# Side-chain replacements in a minibinder against a Bifidobacterium HotDog domain

The target is a HotDog ACOT-type domain-containing protein from Bifidobacterium, of which the sequence studied may be a single domain.

Target sequence: MTESIYKVHIGDFFVEPRMLNHLRITHGGAMIRECDSALGLLAEKYVNGRVLTVSIRDFSFKQRTHVGDRIDFEVTMIATSTHTMTFYVNVLMLGFGRQPVTVGEGVFVFIAVDENFNPSPVPALEVHSSDQEKFIRAVRKRYGLSLDDVAAA

The starting design, a minibinder of 70 residues: MTQEEVLKLSDEEDVKIIEEIAKHPNAKEIFKKAQKEMDKFFDEGDDEDGSVSISFVYFLLLAAPQASSS

The site on the target comprises a strand segment from Leu52 to Phe61, a neighbouring helix bearing Ile32 and Arg33, and a patch that includes His83, Thr84, Ile111, Phe117 and Pro119. The binder pairs a short strand with that segment and sets its second and third helices against the surfaces nearby.

Nothing here comes from a binding experiment, as every structure and outcome is a prediction. Each candidate carries one or two replacements in the binder and is compared with the parent, the best design up to that point.

## 1. Candidate F56L

Phe56, in the binder's fourth helix, packs against the target's Val54 and shares a backbone hydrogen bond with it. With leucine in its place, computed binding goes up, and the candidate becomes the parent.

Leu56 keeps both interactions and also reaches the target's Leu52 and Thr53. A branched aliphatic chain probably fits this strand surface better than a flat ring. Elsewhere, binder Asp39 gains a salt bridge to target Arg33.

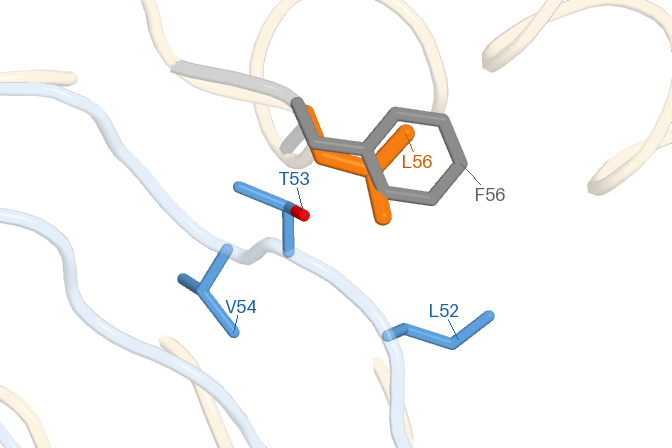
F56L beside target Leu52, Thr53 and Val54, with the old side chain gray, the new one orange and target residues blue, as in all close-ups. Dashes in these pictures mark polar contacts in a single prediction; only those that persist from model to model count as bonds in the text.

## 2. Candidate M38A

Met38, in the binder's third helix, rests on the target's Thr53. Shortening it to alanine sends computed binding sharply down, so methionine stays.

The model cannot place this binder with confidence, and its contacts cannot be read. Methionine may fill a space between helix and target strand that a methyl group leaves empty, or it may support the binder's own fold.

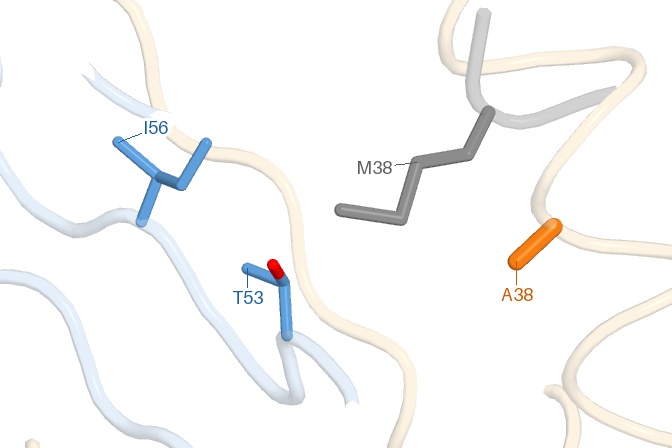
M38A with target Thr53 and Ile56.

## 3. Candidate S51Y

Ser51 of the binder's strand lies against the target's Asp58 and Ser60. When it becomes tyrosine, computed binding goes down a long way, and the parent is retained.

Tyr51 forms a hydrogen bond to Asp58 but no longer touches Ser60. The adjacent binder Val52 loses its backbone bond to Asp58, although binder Gly50 gains one to target Phe61. The large ring appears to disturb the strand pairing.

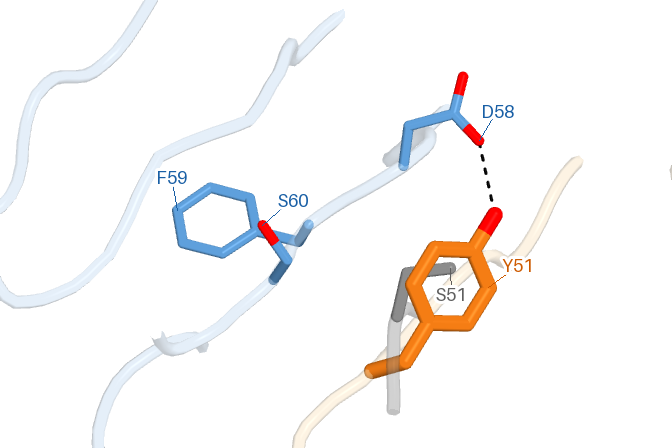
S51Y with target Asp58, Phe59 and Ser60.

## 4. Candidate D11N and D49K

Asp11, in the binder's second helix, donates or accepts a hydrogen bond at the target's Thr84, while the binder's loop residue Asp49 has no lasting target contact. Computed binding goes up for the pair, and both replacements are carried forward.

Asn11 bonds to target Thr86 instead, Lys49 remains clear of the target, and binder Asp14 gains a salt bridge with target Arg57. A neutral amide may suit the threonines, or the very acidic binder may benefit from less negative charge. The two contributions cannot be separated.

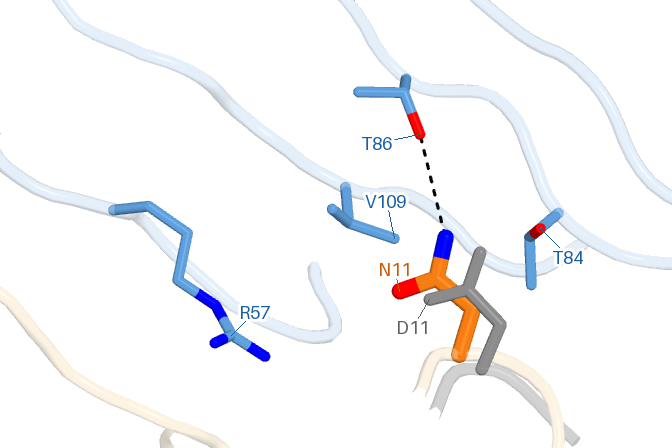
D11N with target Arg57, Thr84, Thr86 and Val109.

## 5. Candidate D47E

The binder's loop residue Asp47 lies against the target's Phe61. Lengthening it to glutamate leaves computed binding about level, and the parent stands.

Glu47 has no persistent contact with the target, which suggests that the contact with Phe61 contributes little in this parent.

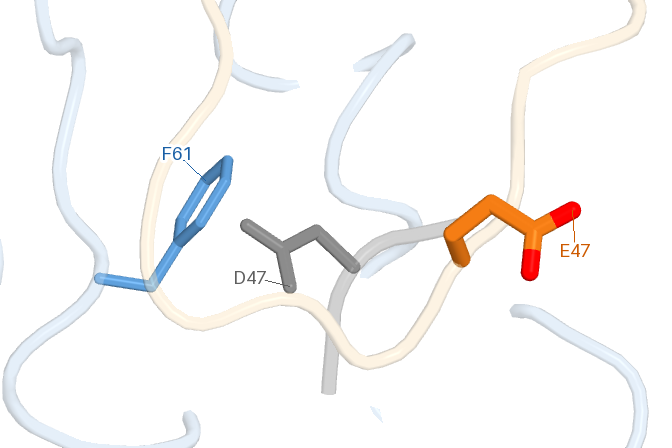
D47E near target Phe61.

## 6. Candidate V52Y

Val52 of the binder's strand touches the target's Ile32 and makes backbone bonds with Asp58 and Phe59. Tyrosine brings no appreciable change in computed binding and is not adopted.

The ring extends to target Gly28 and Phe61 while the earlier contacts persist. There seems to be room for bulk here, but touching more residues does not itself improve the prediction.

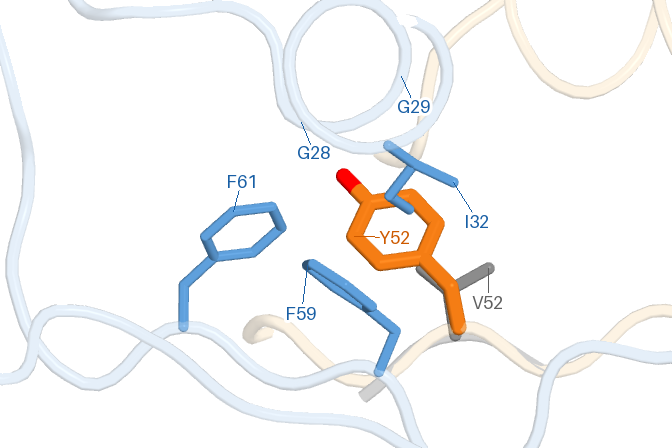
V52Y with target Gly28, Ile32, Phe59 and Phe61.

## 7. Candidate V15F

Val15, in the binder's second helix, sits against the target's His83, Ile111 and Pro119. With phenylalanine, computed binding goes down, so valine is kept.

The ring meets the same three residues, while binder Leu7 loses its contacts with target Arg57 and binder Leu9 takes over the backbone bond. A bulky side chain may be accommodated only by shifting this end of the binder.

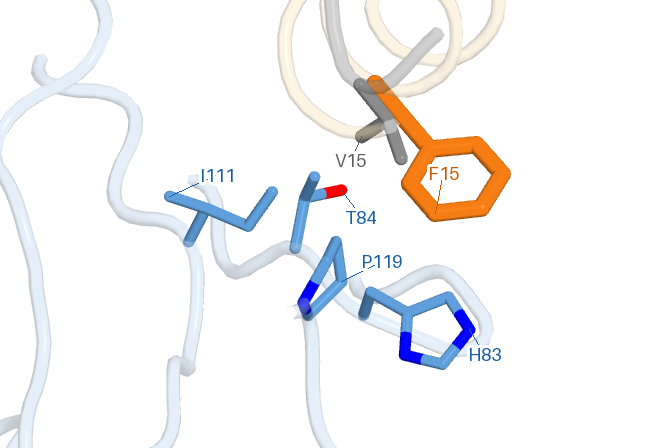
V15F with target His83, Ile111 and Pro119.

## 8. Candidate A22G and S55D

Ala22, in the binder's second helix, packs against the target's Phe117 and Asn118, whereas binder Ser55 only grazes target Val54 and Ser55. Together the replacements take computed binding down, and neither is retained.

Gly22 merely brushes target Asn116 and Asn118, and Asp55 settles against target Ser55. Glycine removes a packing methyl group and tends to loosen helices, but the new charge could equally be responsible.

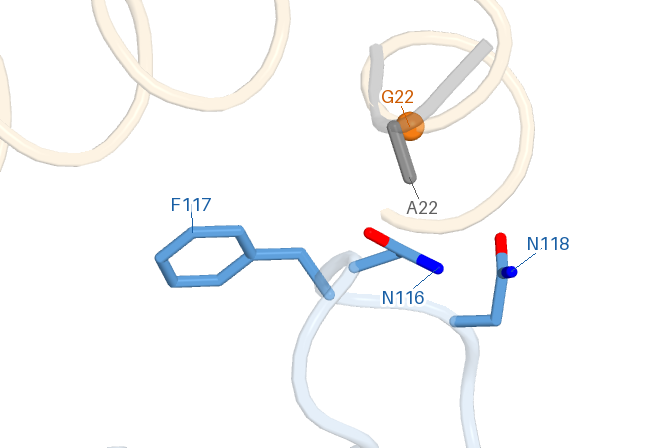
A22G with target Asn116, Phe117 and Asn118.

## 9. Candidate G45V

Gly45, in the loop after the binder's third helix, makes a backbone hydrogen bond to the target's His27. Computed binding goes up when it becomes valine, giving a new parent.

Val45 packs against target Gly28, Gly29 and Phe61, and binder Val52 exchanges target Ile32 for Phe61. The two target glycines leave an open surface that a compact hydrophobic side chain can probably cover well.

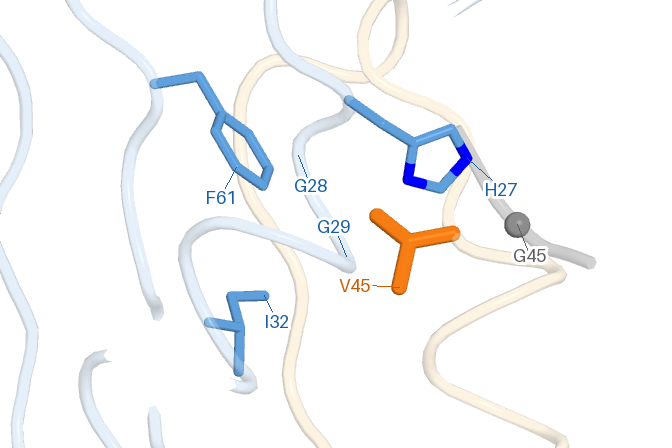
G45V with target His27, Gly28, Gly29 and Phe61.

## 10. Candidate E19A

Glu19 of the binder's second helix touches the target's Pro119. Computed binding holds steady with alanine, and the parent remains in place.

Ala19 still reaches the proline, so the contact probably needs only the base of the side chain.

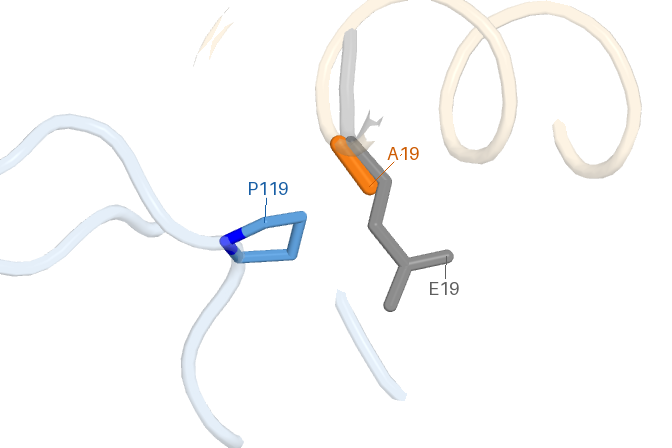
E19A against target Pro119.

## 11. Candidate F41W and I54V

Phe41, in the binder's third helix, has no stable target contact, while binder Ile54 packs on the target's Ile56 and pairs with its backbone. Here computed binding goes up, and both replacements pass into the parent.

Trp41 reaches target Ile32, and binder Val54 preserves the contacts of isoleucine. Binder Phe42 now touches target Asp36, and Val45 recovers the backbone bond to His27, although binder Ser53 loses one bond to target Asp58. The larger indole offers a plausible explanation, but neither replacement is tested alone.

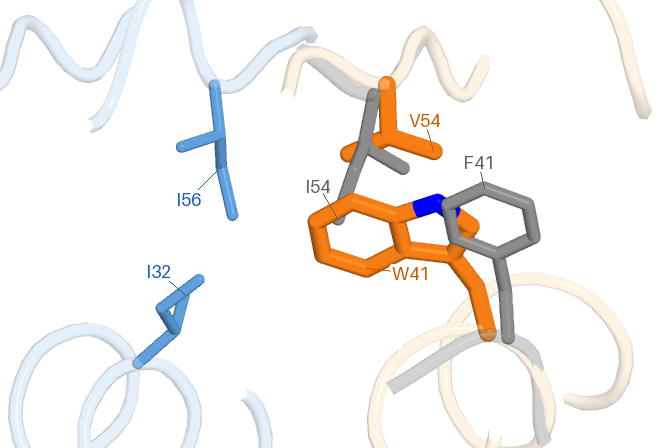
F41W and I54V with target Ile32 and Ile56.

## 12. Candidate V15T and A22S

In this parent, binder Val15 touches the target's His83 and Pro119, and binder Ala22 touches Phe117 and Asn118. Introducing a hydroxyl at both positions leaves computed binding essentially unchanged, and the parent is kept.

Thr15 adds contact with target Ile111, while Ser22 stays on Phe117 and forms a hydrogen bond to Asn118. Both are close in size to the residues they replace, which may explain the tolerance.

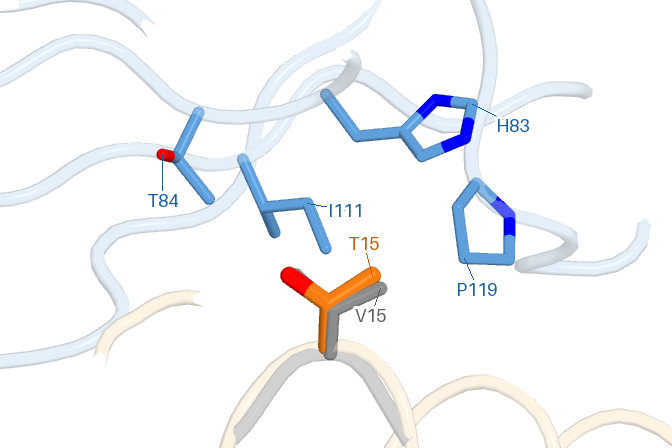
V15T with target His83, Thr84, Ile111 and Pro119.

## 13. Candidate Q66E

Gln66, near the binder's C-terminus, makes no regular contact with the target. Computed binding is much the same with glutamate, so glutamine stays.

Glu66 is likewise away from the interface, where its charge presumably matters little.

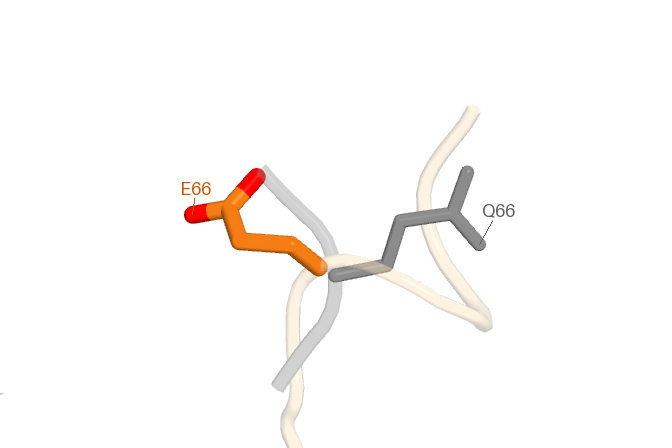
Q66E, with no target residue close enough to be drawn.

## 14. Candidate V15T and A27G

Binder Val15, on the target's His83 and Pro119, is replaced together with Ala27, a third-helix residue without a settled target contact. Computed binding shows no clear movement, and neither replacement is kept.

Thr15 again reaches target Ile111, and Gly27 stays off the target. Binder Lys28 gains a hydrogen bond to target Asn116, without evident benefit.

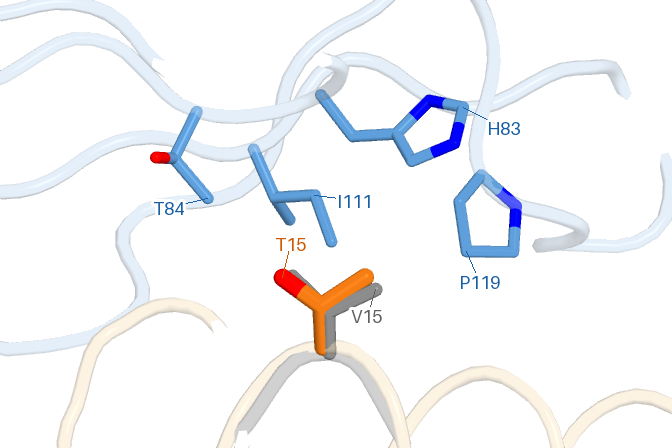
V15T with target His83, Thr84, Ile111 and Pro119.

## 15. Candidate D47S and V57Y

Binder Asp47 now bonds to the backbone of the target's Gly28 and packs against Gly28 and Phe61, while Val57, in the binder's fourth helix, skims target Val54. Computed binding goes down steeply, and the parent is retained.

Ser47 keeps only the Phe61 contact, and Tyr57 presses on target Val54. The bonds from binder Val45 to His27 and from binder Asn11 to Thr86 disappear. A loosened loop or crowding by tyrosine could be the cause. Since glutamate at position 47 is tolerated in an earlier parent, aspartate cannot be assumed essential.

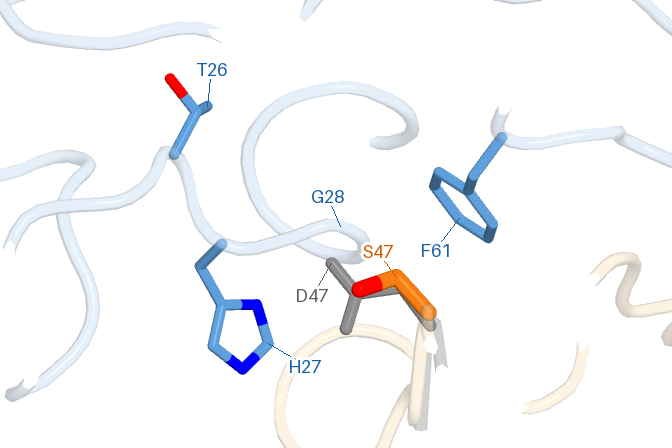
D47S with target Thr26, His27, Gly28 and Phe61.

## 16. Candidate L7I and I18A

Leu7, in the binder's first helix, bonds through its backbone to the target's Arg57, and Ile18, in the second, packs against target Ile111. This pair drives computed binding far down and is discarded.

Ile7 keeps the backbone bond, but Ala18 hardly reaches Ile111, and binder Asn11, Asp14 and Val15 each lose a contact. Lost hydrophobic bulk at position 18 is the likelier cause, though the pairing leaves this unproven.

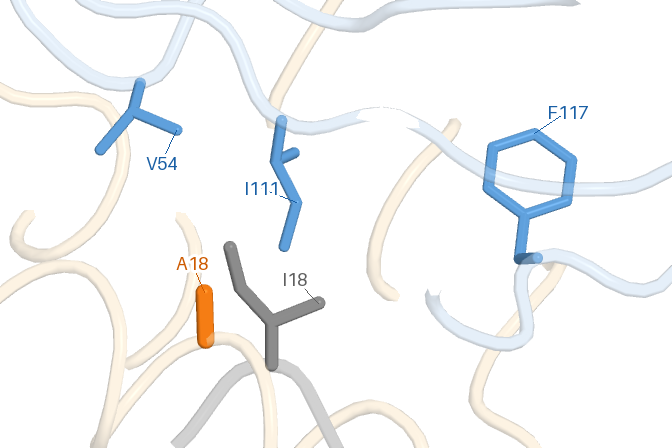
I18A with target Val54, Ile111 and Phe117.

## 17. Candidate V15T

Binder Val15, against the target's His83 and Pro119, is now replaced alone. Computed binding stays about where it was, and valine is retained.

Thr15 adds target Ile111, and binder Asn11 gains a bond to target Thr84. Taken with the phenylalanine result, this suggests that size matters more than polarity here.

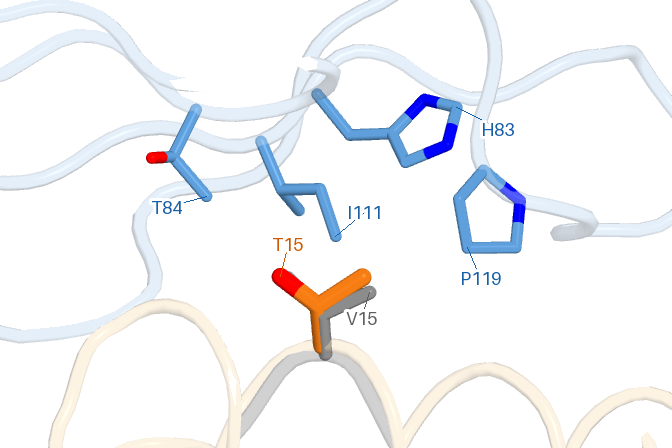
V15T with target His83, Thr84, Ile111 and Pro119.

## 18. Candidate E19A and Q35M

Binder Glu19 touches the target's Pro119, and Gln35, in the binder's third helix, lightly meets target Leu52 and Phe117. The pair makes no real difference to computed binding, so the parent stands.

Ala19 keeps its contact, and Met35 packs on Leu52. As E19A is neutral alone, the added hydrophobic contact seems to offer little.

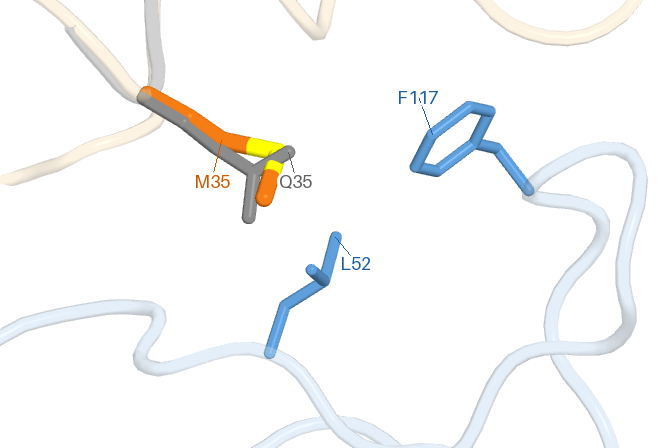
Q35M with target Leu52 and Phe117.

## 19. Candidate A22S

Binder Ala22, which packs against the target's Phe117 and Asn118, becomes serine. Computed binding is virtually unaltered, and alanine stays.

Ser22 retains the Phe117 contact and bonds to Asn118. The new hydrogen bond may only repay the cost of removing water from the hydroxyl.

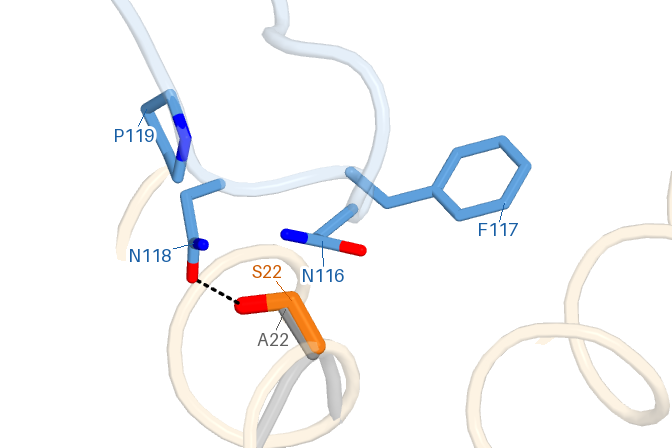
A22S with target Asn116, Phe117, Asn118 and Pro119.

## The resulting design

The best design is candidate 11, which carries D11N, F41W, G45V, D49K, I54V and F56L. Its computed binding is far above that of the starting design, and its interface is predicted with confidence.

Final sequence: MTQEEVLKLSNEEDVKIIEEIAKHPNAKEIFKKAQKEMDKWFDEVDDEKGSVSVSLVYFLLLAAPQASSS

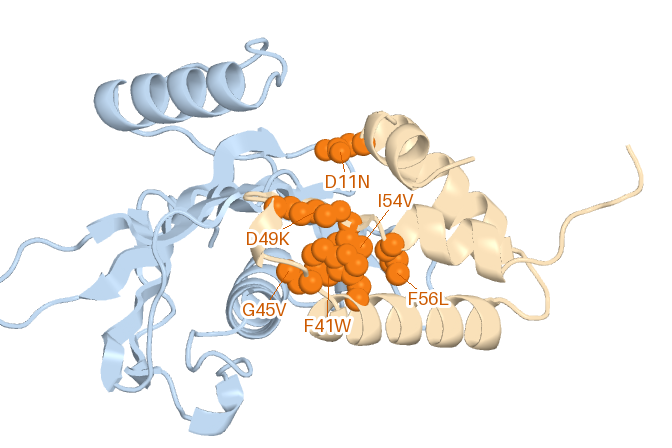
The final complex, with the target pale blue, the binder pale orange and side chains that differ from the start as orange spheres.

## What the predictions favor

The predictions favor backbone pairing of binder residues 50 to 54 with the target strand from Ile56 to Phe61, flanked by well-fitted hydrophobic side chains. The clearest single-replacement evidence supports binder Leu56 on target Leu52 to Val54, Met38 on Thr53, and Val45 over Gly28, Gly29 and Phe61. Binder Trp41 on target Ile32, Ile18 on Ile111 and Asn11 at Thr86 are supported only by paired replacements.

Binder Phe31 on target Leu52 and Phe117, and Phe42 on Ile32 and Ile56, complete the modelled packing. Salt bridges join binder Asp39 and Asp43 to target Arg33, and binder Asp14 to Arg57. None of these binder residues is itself varied.

Small side chains are favored at binder positions 15 (valine or threonine), 22 (alanine or serine) and 51 (serine), whereas positions 19, 35, 52 and 66 tolerate the alternatives tried. The predictions argue against aromatic bulk at 15 and 51 and against alanine at 38. They also disfavor the combinations A22G with S55D, D47S with V57Y, and L7I with I18A.